Scientist: The surface in question is a patch of strands, loops and adjoining helices on the IRS-type PTB domain of Drosophila sechellia insulin receptor substrate 1. An antibody Fv covers it.

The target is: YDQVWQVVIQKKGISEKVGITGTYHCCLTSKSLTFVCIGPEKTPNGEDRVASIEILLTTIRRCGHASPQCIFYVELGRQSVLGSGDLWMETDNAAVATNMHNMILSAMSAKTESN

The starting design is: VH: QITLKESGPTLVKPTQTLTLTCSFSGFSLSTHGVRVGWIRQPPGKALEWLALIDAFDNKVHTTSLKTRLTISKDTSKNQVVLTMTNMDPVDTATYYCARFVRDEDADQSVFDIWGQGTTVTVSS VL: ELVLTQPPSVSAAPGQKVTISCSGSSSSFRNNYVSWYQQLPGTAPKLLIYDNNIRPSGIPDRFSGSKSGTSATLGITGLQTGDEADYYCGTDGIITEEYVFGGGTELTVL

Folding the sequences together gives this model.
């Protein structure tokens, strides 16, 4: 992986319909963002959590961050493995959210230029 | 019903600062995926995008005018404000605000609802 | 610094078909989605097409869109005198997060 961040995926957007909530490692490669589940296998409500999921960078439409809320988010297109919708995640601090935004945009840019 | 309306001066002198307000109803800027942008159109010329702002105060400005533009919001008043410094006669245009959204099943964000526009003339 | 190029004008008779092209100056445009806007004389623009080929509710099916490579096309069939307008293509940048409009095309119905 080119970068790895620890994030807390919020129950918001797509994660209201899919069990992708709680602590994950967000792992960046030249082609994808992969979320790997950390901690309990179940949500506080007893629902199974998604163990791992790879999202191709080419299926991400936008990403951004919200300061000072320490939030990073991605907007997924309909071709993504999760379909269209949004993932919202809390970061340790605002600087991490900004770093995720910049690095993921850079990786998306490199993918677009190679095509 | 969703509406946006631009307000501000119709005549500005060269070097002055232009301040335009977009007042909207029927939607809230506090909702994720909803943004508001500004577009201008000089008489008889093409549309030119100027700036965008979202619910989290993320802002994007067209590169050529970045140092002259400021965009801000007041979510409680359903308003977005554009400020443009050092106005010049070439900035004479109709200025539009518009809602910038991506539908839940869409891949693209677009300007789906536009205000009627306000014409600003820059002249001594 | 993507530039979208459209023909300055096109014309056709009532009932005929016309196409309006939109060409991107960068190979990266290949991965972008295209929207189309109609601006009737003296009015604000109105969205006609998004996601290359999807019509919003209320847009008649005689308006169509397509995209191949670095070129997108708006098609209008069954031309009416009320279709006389300026037509703009547009796209949102993935990288820059900027929006870009084409130069516009004036449609005349003769």
């Amino acid at each position: 992986y080119d970068q790895v961040w620890q994030v807390v995926i919020q129950k918001k957007g797509i994660s209201e319909k899919v069990g992708i909530t709680g602590t994950y490692h967000c792992c960046l490669t030249s082609k994808s963002l992969t979320f790997v589940c950390i901690g309990p296998e179940k949500t506080p409500n007893g629902e199974d959590r998604v163990a791992s999921i790879e999202i191709l960078l080419t299926t991400i439409r936008r990403c951004g961050h919200a300061s000072p809320q320490c939030i990073f988010y991605v907007e997924l297109g309909r071709q993504s493995v999760l379909g269209s919708g949004d993932l919202w995640m809390e970061t340790d601090n605002a600087a991490v959210a900004t770093n995720m935004h910049n690095m993921i945009l850079s990786a998306m840019s490199a993918k677009t230029e190679s095509n | 019903q969703i509406t946006l309306k631009e307000s501000g001066p119709t005549l500005v002198k060269p070097t002055q600062t232009l301040t335009l307000t977009c007042s909207f109803s029927g939607f809230s800027l506090s909702t994720h995926g909803v943004r508001v942008g500004w577009i201008r159109q000089p008489p008889g010329k093409a549309l030119e995008w100027l700036a965008l702002i979202d619910a989290f105060d993320n802002k994007v400005h067209t590169t050529s005018l970045k140092t002259r533009l400021t965009i801000s919001k007041d979510t409680s008043k359903n308003q977005v404000v554009l400020t443009m410094t050092n106005m010049d006669p070439v900035d004479t245009a109709t200025y539009y605000c518009a809602r910038f959204v991506r539908d839940e099943d869409a891949d693209q964000s677009v300007f789906d609802i536009w205000g009627q526009g306000t014409t600003v003339t820059v002249s001594s | 610094e993507l530039v979208l190029t459209q023909p300055p004008s096109v014309s056709a008779a009532p009932g005929q078909k016309v196409t309006i092209s939109c060409s991107g100056s960068s190979s990266s445009f290949r991965n972008n989605y295209v929207s189309w806007y109609q601006q009737l004389p003296g009015t604000a623009p109105k969205l006609l097409i998004y996601d290359n080929n999807i019509r919003p509710s209320g847009i008649p099916d005689r308006f169509s869109g397509s995209k191949s490579g670095t070129s997108a096309t708006l098609g209008i069939t069954g031309l009416q005198t009320g279709d006389e307008a300026d037509y703009y293509c547009g796209t949102d940048g993935i990288i820059t997060e900027e929006y870009v409009f084409g130069g516009g095309t004036e449609l005349t119905v003769l």

Colleague: Every structure and outcome here is computed, and none has been checked by experiment. Numbering is sequential along each chain. Binder residues are marked heavy or light, and all others are the target's.

Scientist: What happens to binding in the first round, with light N31H and light E97W?

Colleague: It likely stays put, so the starting design stands. Light N31 in CDR-L1 only grazes the target, while light E97 in CDR-L3 hydrogen-bonds to R62 and H101. The variant has no reliable pose to explain the tie.

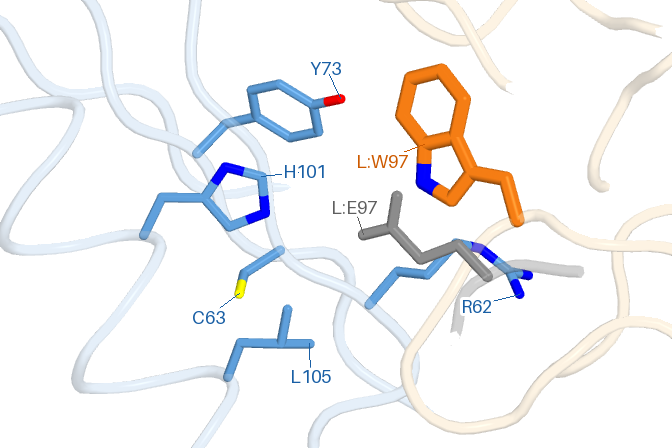
Light E97W near R62 and H101, with the old side chain gray, the new one orange and target residues blue. Here and below, any dashes link polar atoms that lie close in one sampled model; a bond that most other predictions lack is treated as absent in the text.

Scientist: Do heavy H32L, R35D and D107Q raise, lower or preserve binding?

Colleague: They lower predicted binding. In CDR-H1, heavy H32 lies against Y73 and W88 and bonds to D86, and heavy R35 forms a salt bridge with E75. Heavy D107 in CDR-H3 pairs with R78. The new pose is uncertain, but reversing one paired charge and removing another plausibly costs both bridges.

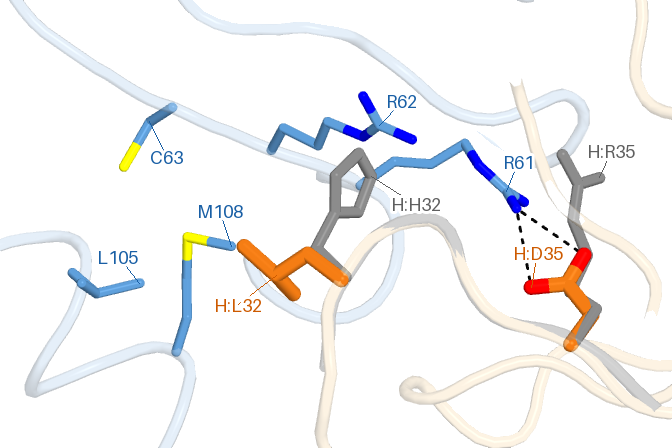
Heavy H32L and R35D near R61, R62 and L105, with the old binder laid onto the new pose.

Scientist: If the binder carried heavy H32F and R102S, would binding get stronger?

Colleague: No, it is expected to weaken. Heavy R102 in CDR-H3 bridges the acidic E75 and D86. Serine lacks its reach and charge, and phenylalanine cannot make histidine's hydrogen bond to D86. That is inference, since the variant cannot be placed confidently.

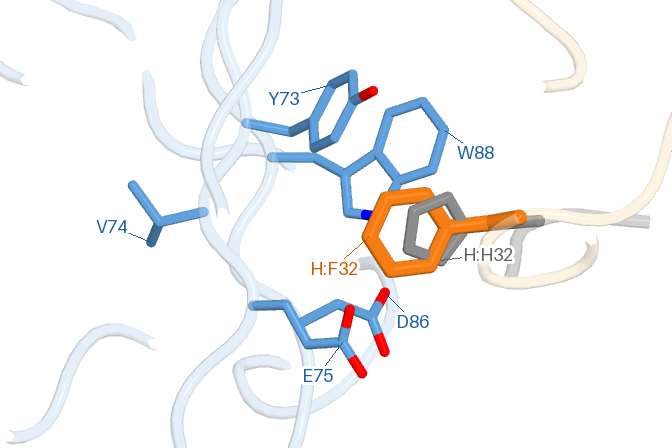
Heavy H32F beside Y73, D86 and W88.

Scientist: Would heavy R102Q with light D51W and E97Q bind less well than the best design so far?

Colleague: Yes, less well in the prediction, with no dependable pose. Heavy R102 again loses its charge, as do light E97 and light D51, the CDR-L2 partner of R78. Lost salt bridges are a likely cause.

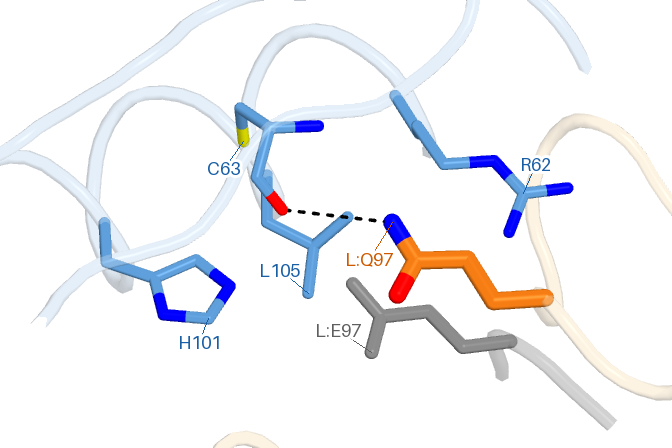
Light E97Q near R62, H101 and L105.

Scientist: What happens with heavy D105G and light N31R?

Colleague: Binding likely goes up, and both changes carry forward. The old residues only skim the target. Now heavy G105 in CDR-H3 bonds to R78 through its backbone, while light R31 bonds to T112 and rests against N115, although light E97 loses its bond to H101. Glycine's flexibility, arginine's reach or both may help.

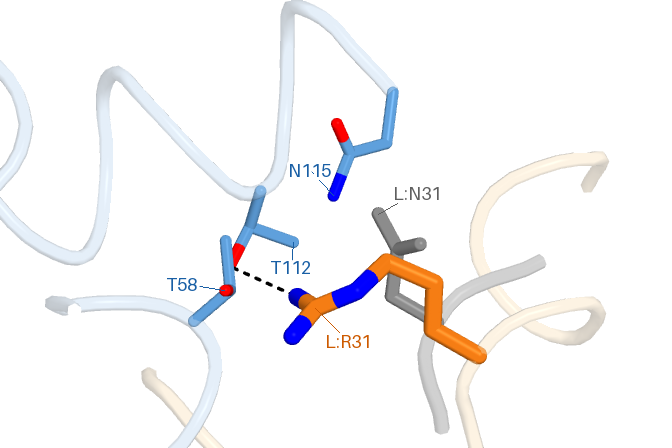
Light N31R beside T58, T112 and N115.

Scientist: Do heavy H32P and light I95V raise, lower or preserve binding?

Colleague: They are predicted to preserve it, and are not kept. Proline retains the W88 contact but gives up the D86 bond. In CDR-L3, the smaller valine keeps S109 and loses M108. Gains elsewhere, including a bridge from heavy R35 to E75, may compensate.

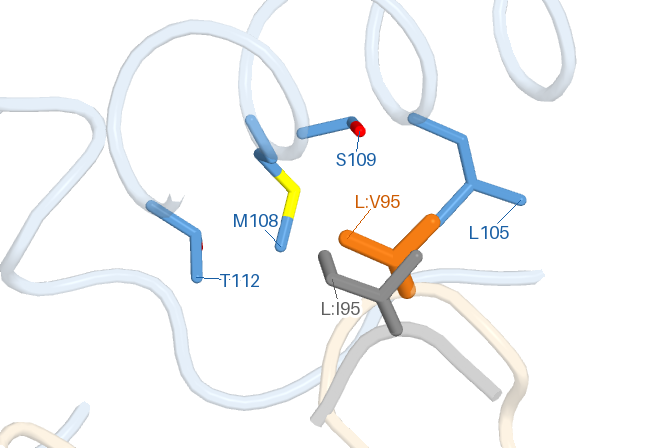
Light I95V near M108, S109 and T112.

Scientist: Would heavy A106S with light Y33W and I95Y strengthen binding?

Colleague: No, modelled binding weakens slightly. Heavy 106 stays marginal, and the ring at light 33 shifts from R61 to R78. Light Y95 loses S109 but spreads over L57, T58, I60, M108 and T112 and gains hydrogen bonds. Those added contacts don't explain the decline.

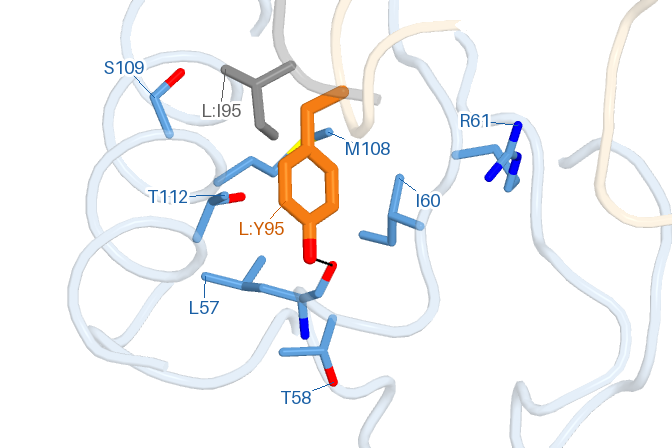
Light I95Y among L57, T58, M108 and T112, with the old binder laid onto the new pose.

Scientist: Would heavy G105D with light R31D and E98D bind less well?

Colleague: Yes, it is predicted to. Light E98 has no steady contact, but the other changes replace the glycine bonded to R78 and the arginine reaching T112. Those bonds may be lost, though the new geometry is unresolved.

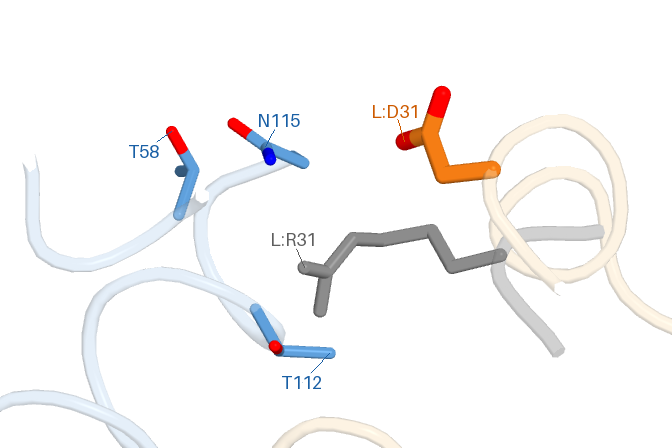
Light R31D near T58, T112 and N115.

Scientist: What becomes of binding with light I95V and E97Q?

Colleague: It likely rises slightly, making this the best design so far. Light V95 touches S109 and T112, where isoleucine touches M108 and S109. Light Q97 nestles against R62 and hydrogen-bonds to it, whereas the glutamate by now only brushes it. Glutamine may be the contributor, but no round isolates it.

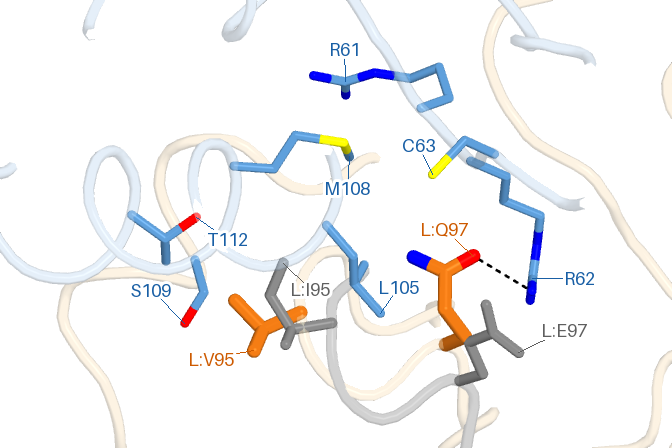
Light I95V and E97Q beside R62, S109 and T112.

Scientist: Do heavy H32P, G33H and V34I raise, lower or preserve binding?

Colleague: They preserve computed binding, so none is adopted. Heavy 32 keeps W88 and trades K12 for Y73 and a backbone bond to R62, while light Q97 loses its bond to R62. Heavy H33 gains only glancing contact, and heavy 34 still makes none.

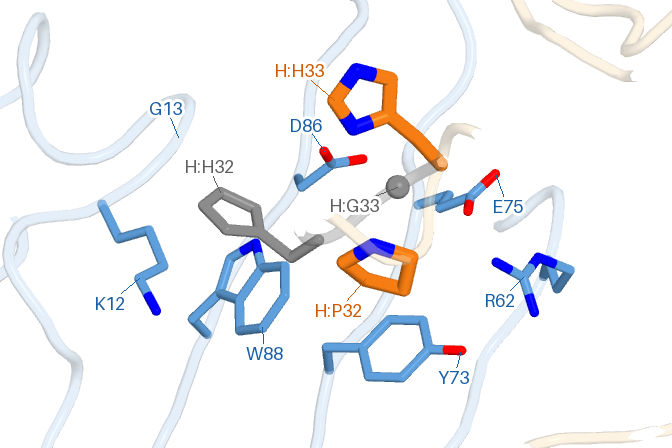
Heavy H32P and G33H near R62, Y73 and W88.

Scientist: With heavy D107F and light R31H, would binding get stronger?

Colleague: No, it is expected to be far weaker. Heavy D107 holds R78 by both charge and backbone, and light R31 at this stage bonds to T58 and R61. No trustworthy pose emerges, but phenylalanine cannot replace aspartate's polar bonds, and histidine may fall short of arginine's reach.

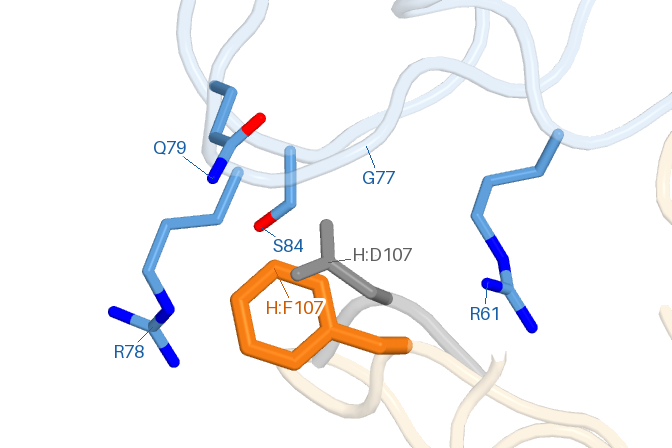
Heavy D107F near R61, G77 and R78.

Scientist: Would heavy H32S with G105D bind less well?

Colleague: Yes, predicted binding drops. Heavy H32 leans on K12 and W88, which the small serine scarcely reaches, and light Q97 loses its R62 bond. Heavy 105 stays peripheral either way, so any cost there may lie in loop shape.

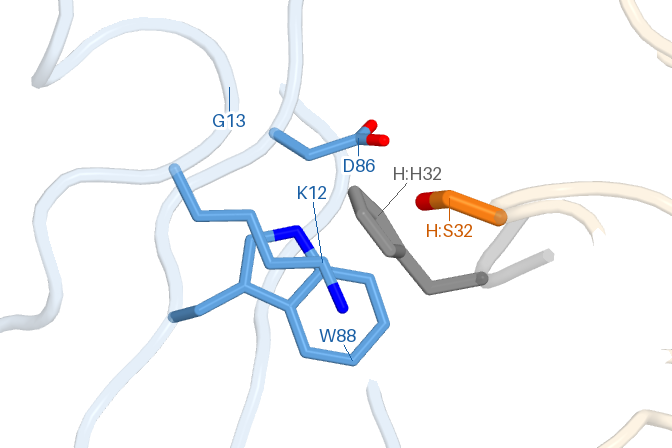
Heavy H32S near K12, D86 and W88.

Scientist: What happens with heavy N58Y and G105W?

Colleague: Binding likely goes down. Heavy N58 in CDR-H2 hydrogen-bonds to Y73 and the H65 backbone, whereas tyrosine simply lies against G64, H65 and H101. Heavy W105 gains no firm contact, heavy H32 loses W88 and heavy F56 loses A66. The added bulk may displace these neighbours.

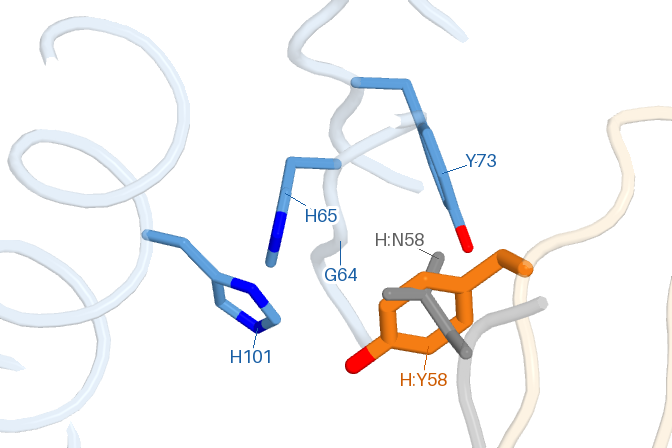
Heavy N58Y beside G64, H65, Y73 and H101.

Scientist: Do heavy H32P and light G93D and I94V raise, lower or preserve binding?

Colleague: They raise predicted binding, and all are kept. Heavy P32 retains W88 without K12, light 93 stays out of contact, and light 94 still meets R61. Light Q97 gains L105, but these small shifts hardly explain the improvement. Earlier rounds with this proline only tie, so it cannot take the credit alone.

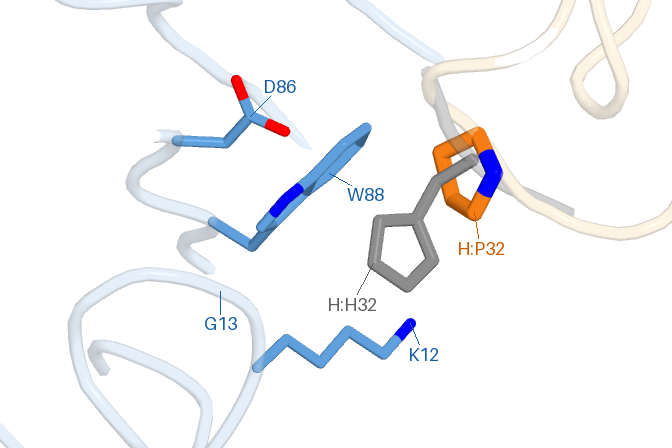
Heavy H32P near K12, D86 and W88.

Scientist: Which design is best overall?

Colleague: That one, carrying heavy H32P and D105G with light N31R, G93D, I94V, I95V and E97Q. It is predicted to bind far better than the start, with moderate confidence in its interface.

Its sequence is: VH: QITLKESGPTLVKPTQTLTLTCSFSGFSLSTPGVRVGWIRQPPGKALEWLALIDAFDNKVHTTSLKTRLTISKDTSKNQVVLTMTNMDPVDTATYYCARFVRDEGADQSVFDIWGQGTTVTVSS VL: ELVLTQPPSVSAAPGQKVTISCSGSSSSFRRNYVSWYQQLPGTAPKLLIYDNNIRPSGIPDRFSGSKSGTSATLGITGLQTGDEADYYCGTDDVVTQEYVFGGGTELTVL

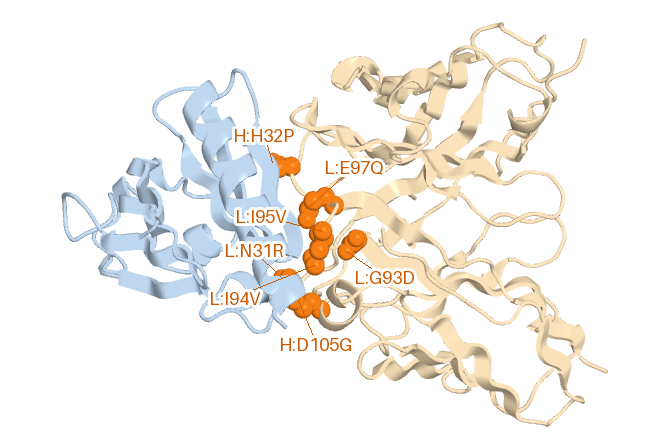
The final complex, with the target pale blue, the binder pale orange and changed side chains as orange spheres.

Scientist: So what does this target want from a binder?

Colleague: The predictions favor matched charges: arginines at heavy 35 and 102 for E75 and D86, and acids at heavy 107 and light 51 for R78, light 92 for R62 and heavy 104 for K17. Around W88 they favor packing from heavy F56 and proline or histidine at heavy 32, with heavy D54 and N58 supplying hydrogen bonds nearby.

The better designs also have glycine at heavy 105, arginine at light 31, compact valines at light 94 and 95, and glutamine at light 97, though each arrives alongside other changes. The predictions disfavor combinations that remove the salt bridges or add bulky aromatics at heavy 58, 105 or 107 or light 95, even when the larger ring touches more of the target.